# Editing a minibinder against a Tat pathway signal protein from Phyllobacteriaceae

The surface that this binder covers on its target, a Tat pathway signal protein from Phyllobacteriaceae, is made mostly of β-strands. It presents alanine, valine and leucine side chains alongside several glutamates. All structures and outcomes described here are computational predictions, and none comes from an experiment.

Target sequence: MRLGTIIAAATASTLMMLGSSGNVLAQSAPSLSLEFNGLEKSDNGCRLTFVVNNGFPNTLNRAAFEIAMFNTEGAVDRLTVLEFKELPAGKTKVTRFNLAGADCAKIGRILVNEVTDCTGEGVDTASCRAALKTNSRAGSVQFGL

Starting binder, 85 residues: DEIERLVENFRREQEQRAREDGVPLLIDFRFVGIILRRLPGMSPEEIRQHIARFEAFAQAPNPQVRATARFLRDLAREELARALQ

In silico complex, binder last:
Amino acid sequence: MRLGTIIAAATASTLMMLGSSGNVLAQSAPSLSLEFNGLEKSDNGCRLTFVVNNGFPNTLNRAAFEIAMFNTEGAVDRLTVLEFKELPAGKTKVTRFNLAGADCAKIGRILVNEVTDCTGEGVDTASCRAALKTNSRAGSVQFGL
Amino acid sequence: DEIERLVENFRREQEQRAREDGVPLLIDFRFVGIILRRLPGMSPEEIRQHIARFEAFAQAPNPQVRATARFLRDLAREELARALQ
């Protein structure tokens, strides 16, 4: 028994931390995928098969690629264009491209040298070039950027 | 159409050279036309990049690649001169 004064000091500090609202994650970066799917002898040349996928959120009205063809000796022997017309958002399209007078066995490398056209909402050739990814399913020919 | 006339003149020249050389004509004139139609809309920096790229192809061992590259390079140089005026 004895009188005791208890002084309890409780300090509650409320820290309100507002995160930066500018850190909302953007959508995945768009991609434009170009696959060299194969080659086969044709009646008057070599037929190439390409598969394109439009990973942009909007339709591409046109996409065109400058193609440099190298022979098996490493010399460029043809400049040409690979064109795709309308590509809806998310669309995968297969196209065949005949190289007149070409011998499939003498193709060593296919270089995607430049994006020559890329039109659609929110795109230009620079943004398409930056989004471009290449792969190959034909091991006898180098393909890429 | 000026572009169509330029491409047709280039085609006729290259057809004659191919006949004289006894080789098939393998130039993609559709590609040539695409480049020429884009040139007026390019910035000077873009045009310079095209000139440099075609300058490299102007040294290729294949004569039709050289002819195509030189044709495009020369027209791109003309467009650059116009763009800088």

Initially, binder F31 lies against target E66, L79, T80 and V81, while binder F57 covers target A68, V76 and L79. Binder R53 forms a salt bridge with target E66. Each step is compared with the parent, the best design so far.

## Step 1: I to L at position 34, E to V at 46, R to V at 53, F to I at 57

This variant comes out far behind in the prediction, with no reliable placement on the target. It removes both the charge that pairs with target E66 and the ring over target A68, V76 and L79. Either loss could matter, but the edits cannot be separated.

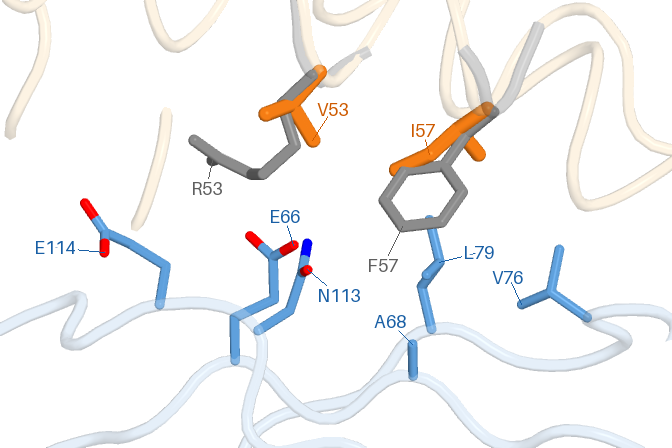
F to I at 57 and R to V at 53 are overlaid on the parent's pose, with old side chains gray, new ones orange and target residues, including E66 and V76, blue. Here and below, any dashes link polar atoms that lie close in one sampled model; the text counts only contacts that most of the models share.

## Step 2: R to Y at position 30, E to D at 46, R to M at 53, F to Y at 57

The design underperforms badly in silico, and its position is again uncertain. Methionine cannot form a salt bridge with target E66, and tyrosine brings a hydroxyl to a nonpolar patch. Both are plausible costs.

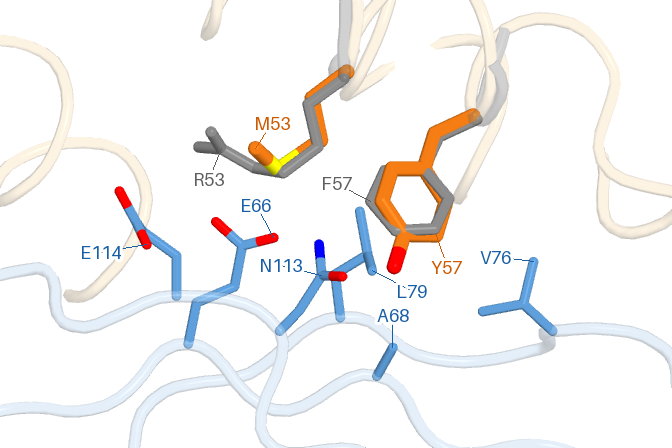
F to Y at 57 and R to M at 53 are overlaid on the parent's pose near target E66, V76 and L79.

## Step 3: L to Q at position 26, R to Q at 38, F to I at 54, F to H at 57

These edits fall far behind in the prediction and yield no dependable complex. In the parent, L26 rests on target R78 and R38 hydrogen-bonds to the backbone of target T116. Altering both along with F57 may disturb too many supports.

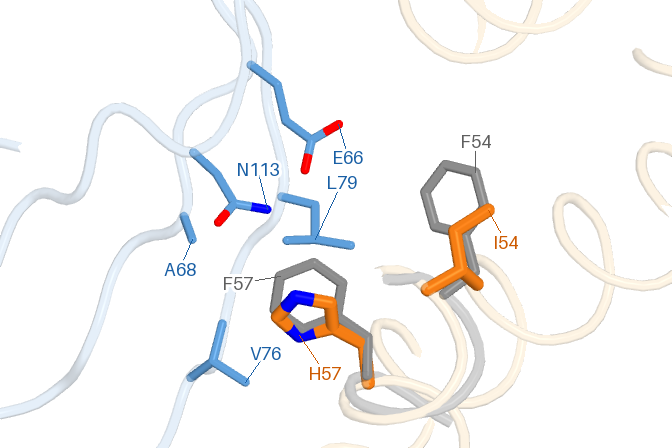
F to H at 57 and F to I at 54 are overlaid on the parent's pose near target E66, A68 and V76.

## Step 4: I to V at position 34

The modelled interface improves. Valine, one carbon smaller, keeps the contact from the binder's second helix to target V81 and adds one with target E83. The smaller side chain may let the helix settle better against the strand. This design becomes the parent.

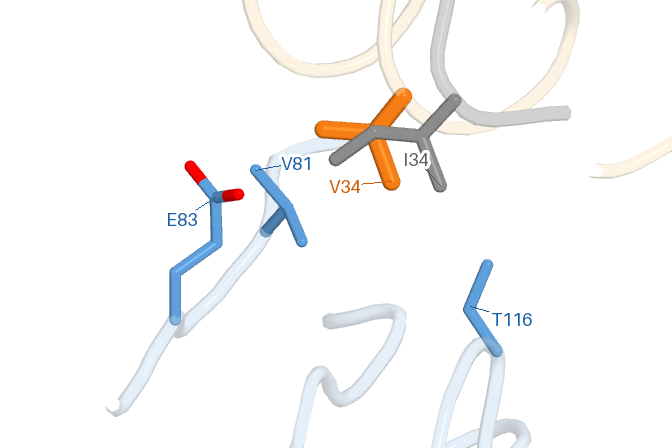
I to V at 34 is shown with target V81, E83 and T116.

## Step 5: E to S at position 46, F to L at 57, A to G at 60, V to I at 65

The combination underperforms by a wide margin in silico and cannot be placed reliably. The parent's F57 and V65 both touch target V76 and L79, so reshaping them may spoil the fit even though both stay hydrophobic. The glutamate that hydrogen-bonds to target T125 is also gone.

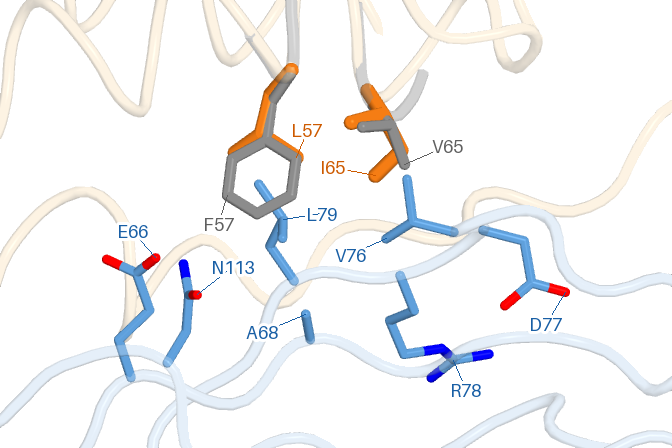
V to I at 65 and F to L at 57 are overlaid on the parent's pose near target V76, D77 and L79.

## Step 6: F to Y at position 57

Alone, this edit puts the design far behind in the prediction. Phenylalanine lies on target V76 and L79, whereas the tyrosine variant has no convincing placement. The only difference is a hydroxyl, which suggests that this patch lacks either room or a partner for it.

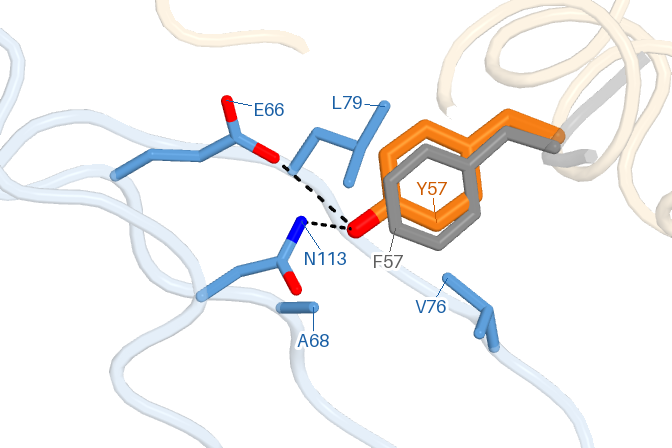
F to Y at 57 appears beside target A68, V76 and L79.

## Step 7: L to Y at position 26, I to N at 35, H to R at 50, R to K at 53

The variant outperforms the parent in silico. From a binder loop, Y26 keeps the contact with target R78 and extends to target A100 and G101. Binder positions 35 and 50, previously marginal, now engage target E66, N35 through a hydrogen bond and R50 through a salt bridge. Position 53 gives up its own bridge and only grazes target N113.

Elsewhere, binder R38 exchanges target D117 for E114 and T116, and binder R30 settles against target V81. No single edit can take the credit, and all four pass into the new parent.

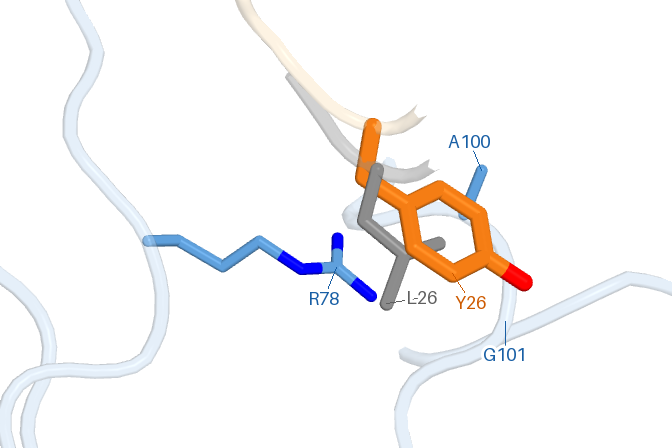
L to Y at 26 is shown with target R78, A100 and G101.

## Step 8: R to P at position 30, F to L at 31, R to E at 38, F to W at 57

The modelled interface deteriorates sharply. The binder adopts a different pose, in which L31 brushes target F97 and N98 and the other edited residues make no lasting contact. Losing the salt bridges to target E83 and E114 probably contributes, and proline may distort the second helix.

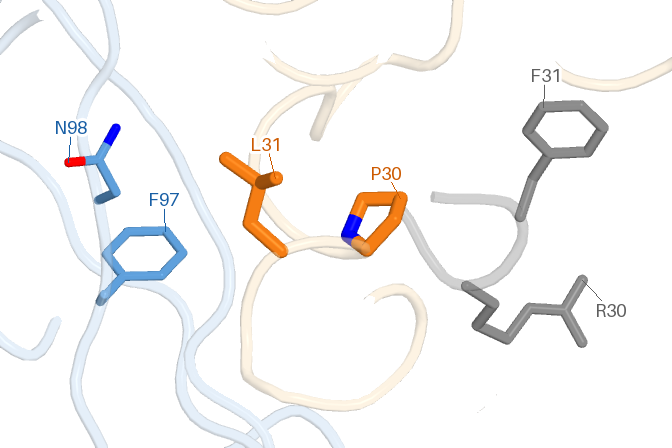
F to L at 31 and R to P at 30 appear near target F97 and N98, with the parent overlaid on the variant's pose.

## Step 9: R to H at position 30, F to H at 31, N to S at 35, R to E at 50

The prediction places this design far behind. The histidines keep much the same neighbours, but binder S35 loses the hydrogen bond to target E66, and binder E50 puts negative charge near target E114. Repulsion is one likely cost, and a new bridge from binder K53 to E66 does not rescue the design.

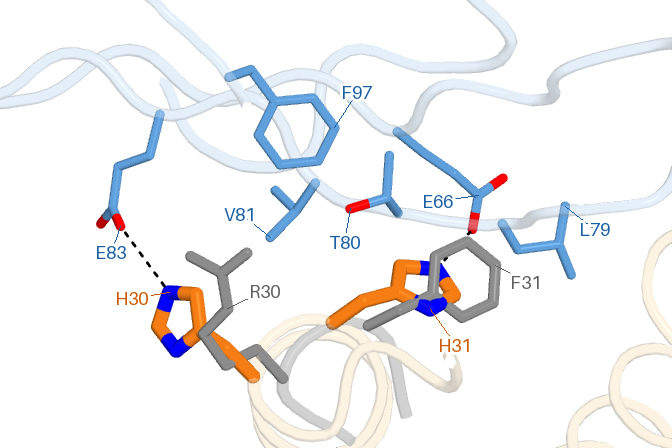
F to H at 31 and R to H at 30 are shown with target E66, V81 and E83.

## Step 10: D to V at position 28, R to V at 38, F to S at 57, A to F at 60

This set underperforms heavily in silico, leaving the binder's placement unresolved. Valine side chains cannot reproduce the parent's hydrogen bonds to target T80 and T116, and serine offers little cover for the target's nonpolar patch.

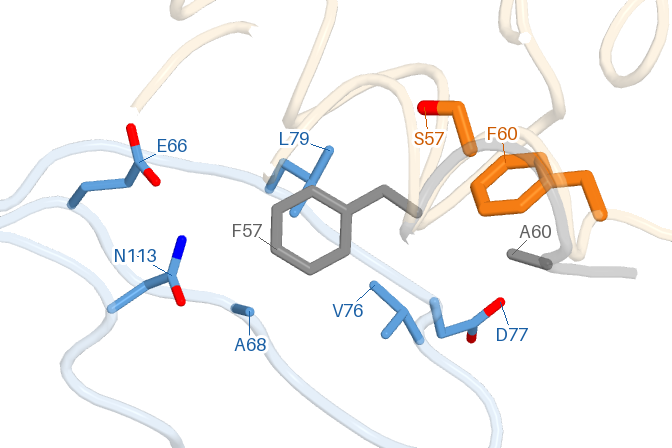
F to S at 57 and A to F at 60 are overlaid on the parent's pose near target A68, V76 and L79.

## Step 11: N to D at position 35

The modelled interface deteriorates greatly. Aspartate resembles asparagine in shape, but it replaces a hydrogen bond to target E66 with a like charge, so repulsion is the probable cause. Contacts shift elsewhere too, with binder N62 losing its hydrogen bond to target D77.

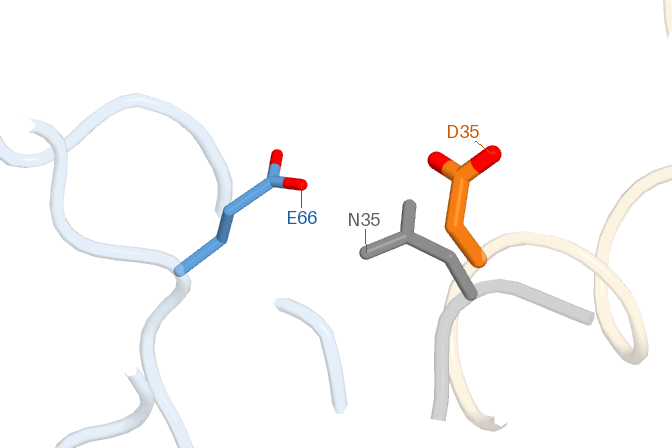
N to D at 35 appears beside target E66.

## Step 12: R to A at position 38

Alanine comes out behind in the prediction. It loses arginine's salt bridge to target E114 and hydrogen bond to the backbone of target T116, which likely explains the decline. Binder K53 also replaces R50 as the partner of target E66.

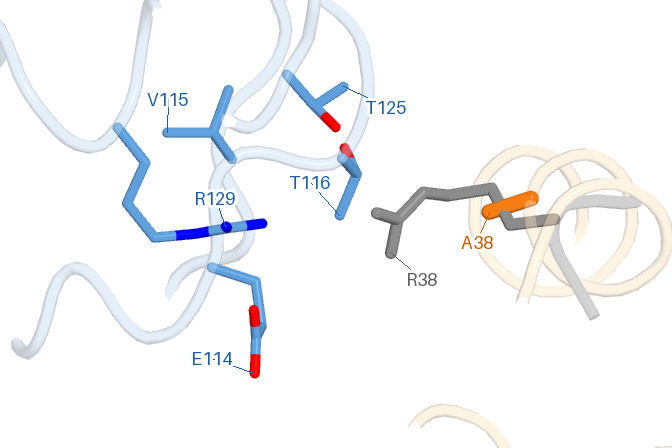
R to A at 38 is shown with target E114, T116 and R129.

## Step 13: Y to T at position 26, V to I at 34, R to K at 38, F to V at 57

The variant greatly underperforms in silico. Although binder I34 adds a contact with target V81, T26 reaches only target R78 and V57 only target V76. Binder K38 keeps a positive charge but loses the bridge to target E114. Shorter reach at several sites may be responsible.

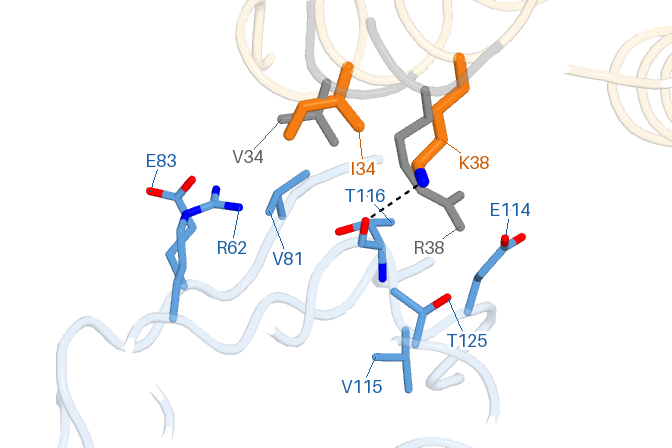
R to K at 38 and V to I at 34 appear with target V81, E114 and T116.

## Step 14: R to L at position 50

Leucine comes out far behind in the prediction. The salt bridge from the third helix to target E66 disappears, with no stable contact from leucine in its place, and binder R38 loses hold of target T116. R50 therefore seems to help anchor this side of the interface.

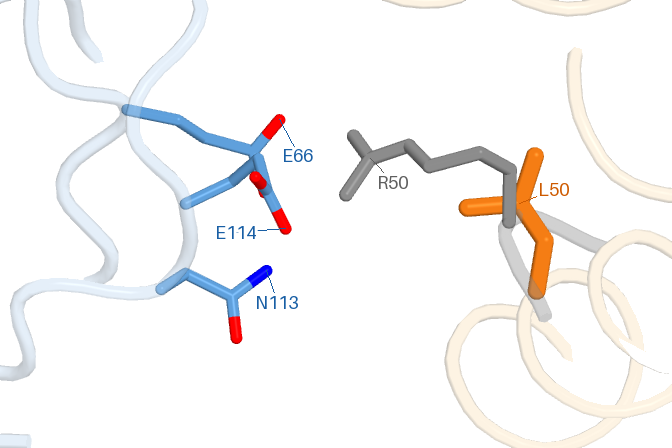
R to L at 50 is shown with target E66, N113 and E114.

## Step 15: Y to L at position 26, V to I at 34, L to A at 39, R to H at 50

The modelled interface deteriorates severely. Three edits restore starting residues: binder L26 loses target A100 and G101, I34 rests on target V81 instead of T116, and H50 lacks the bridge to target E66, which binder K53 takes up. Position 39 makes no persistent target contact with either residue, so contacts do not reveal its role.

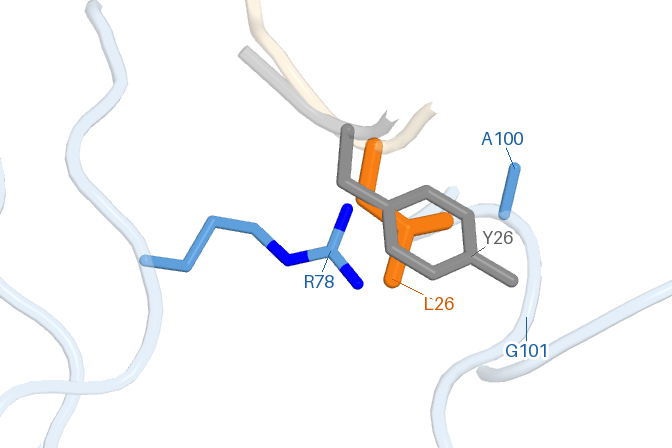
Y to L at 26 appears beside target R78, A100 and G101.

## Step 16: R to Y at position 38

Tyrosine underperforms in silico. It still lies against target T116 but makes neither the backbone hydrogen bond nor the salt bridge to target E114. Together with the alanine result, this suggests that arginine's polar contacts matter more than its bulk.

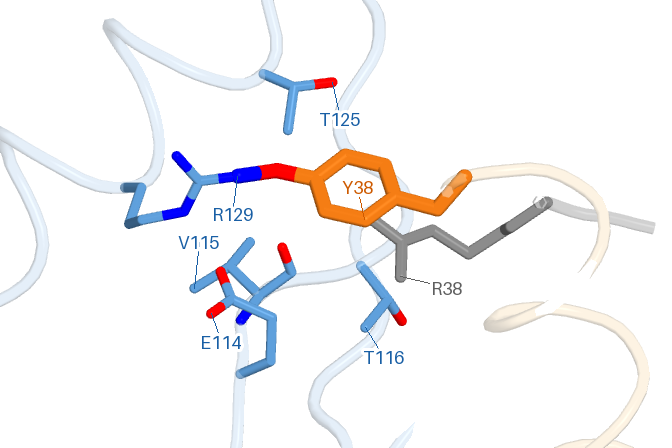
R to Y at 38 is shown with target E114, T116 and R129.

## The final design and what the target wants

The best design carries the edits of steps 4 and 7, giving Y26, V34, N35, R50 and K53. It comes out far ahead of the start in the prediction, and its interface is modelled with confidence.

Final sequence: DEIERLVENFRREQEQRAREDGVPLYIDFRFVGVNLRRLPGMSPEEIRQRIAKFEAFAQAPNPQVRATARFLRDLAREELARALQ

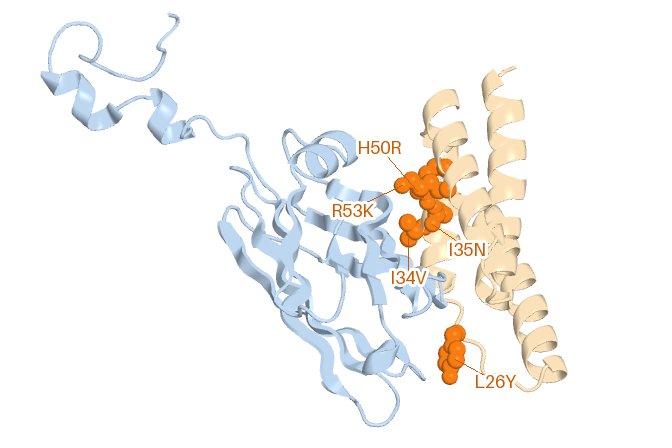
The final complex shows the target in pale blue and the binder in pale orange, with side chains that differ from the start as orange spheres.

The predictions favor phenylalanine at binder position 57, over target A68, V76 and L79. Every variant replacing it falls far behind, though only tyrosine is tested alone. Valine is preferred to isoleucine at 34. Binder Y26 and F31 supply further aromatic packing, V65 shares the nonpolar patch, D28 hydrogen-bonds to target T80 and R30 pairs with target E83, but their individual contributions are not isolated.

At the target's acidic E66 and E114, the predictions favor a neutral hydrogen-bond donor at binder position 35 and arginines at 50 and 38. They argue against placing negative charge beside these glutamates, trading the arginines for uncharged side chains, or adding a hydroxyl to the ring at 57.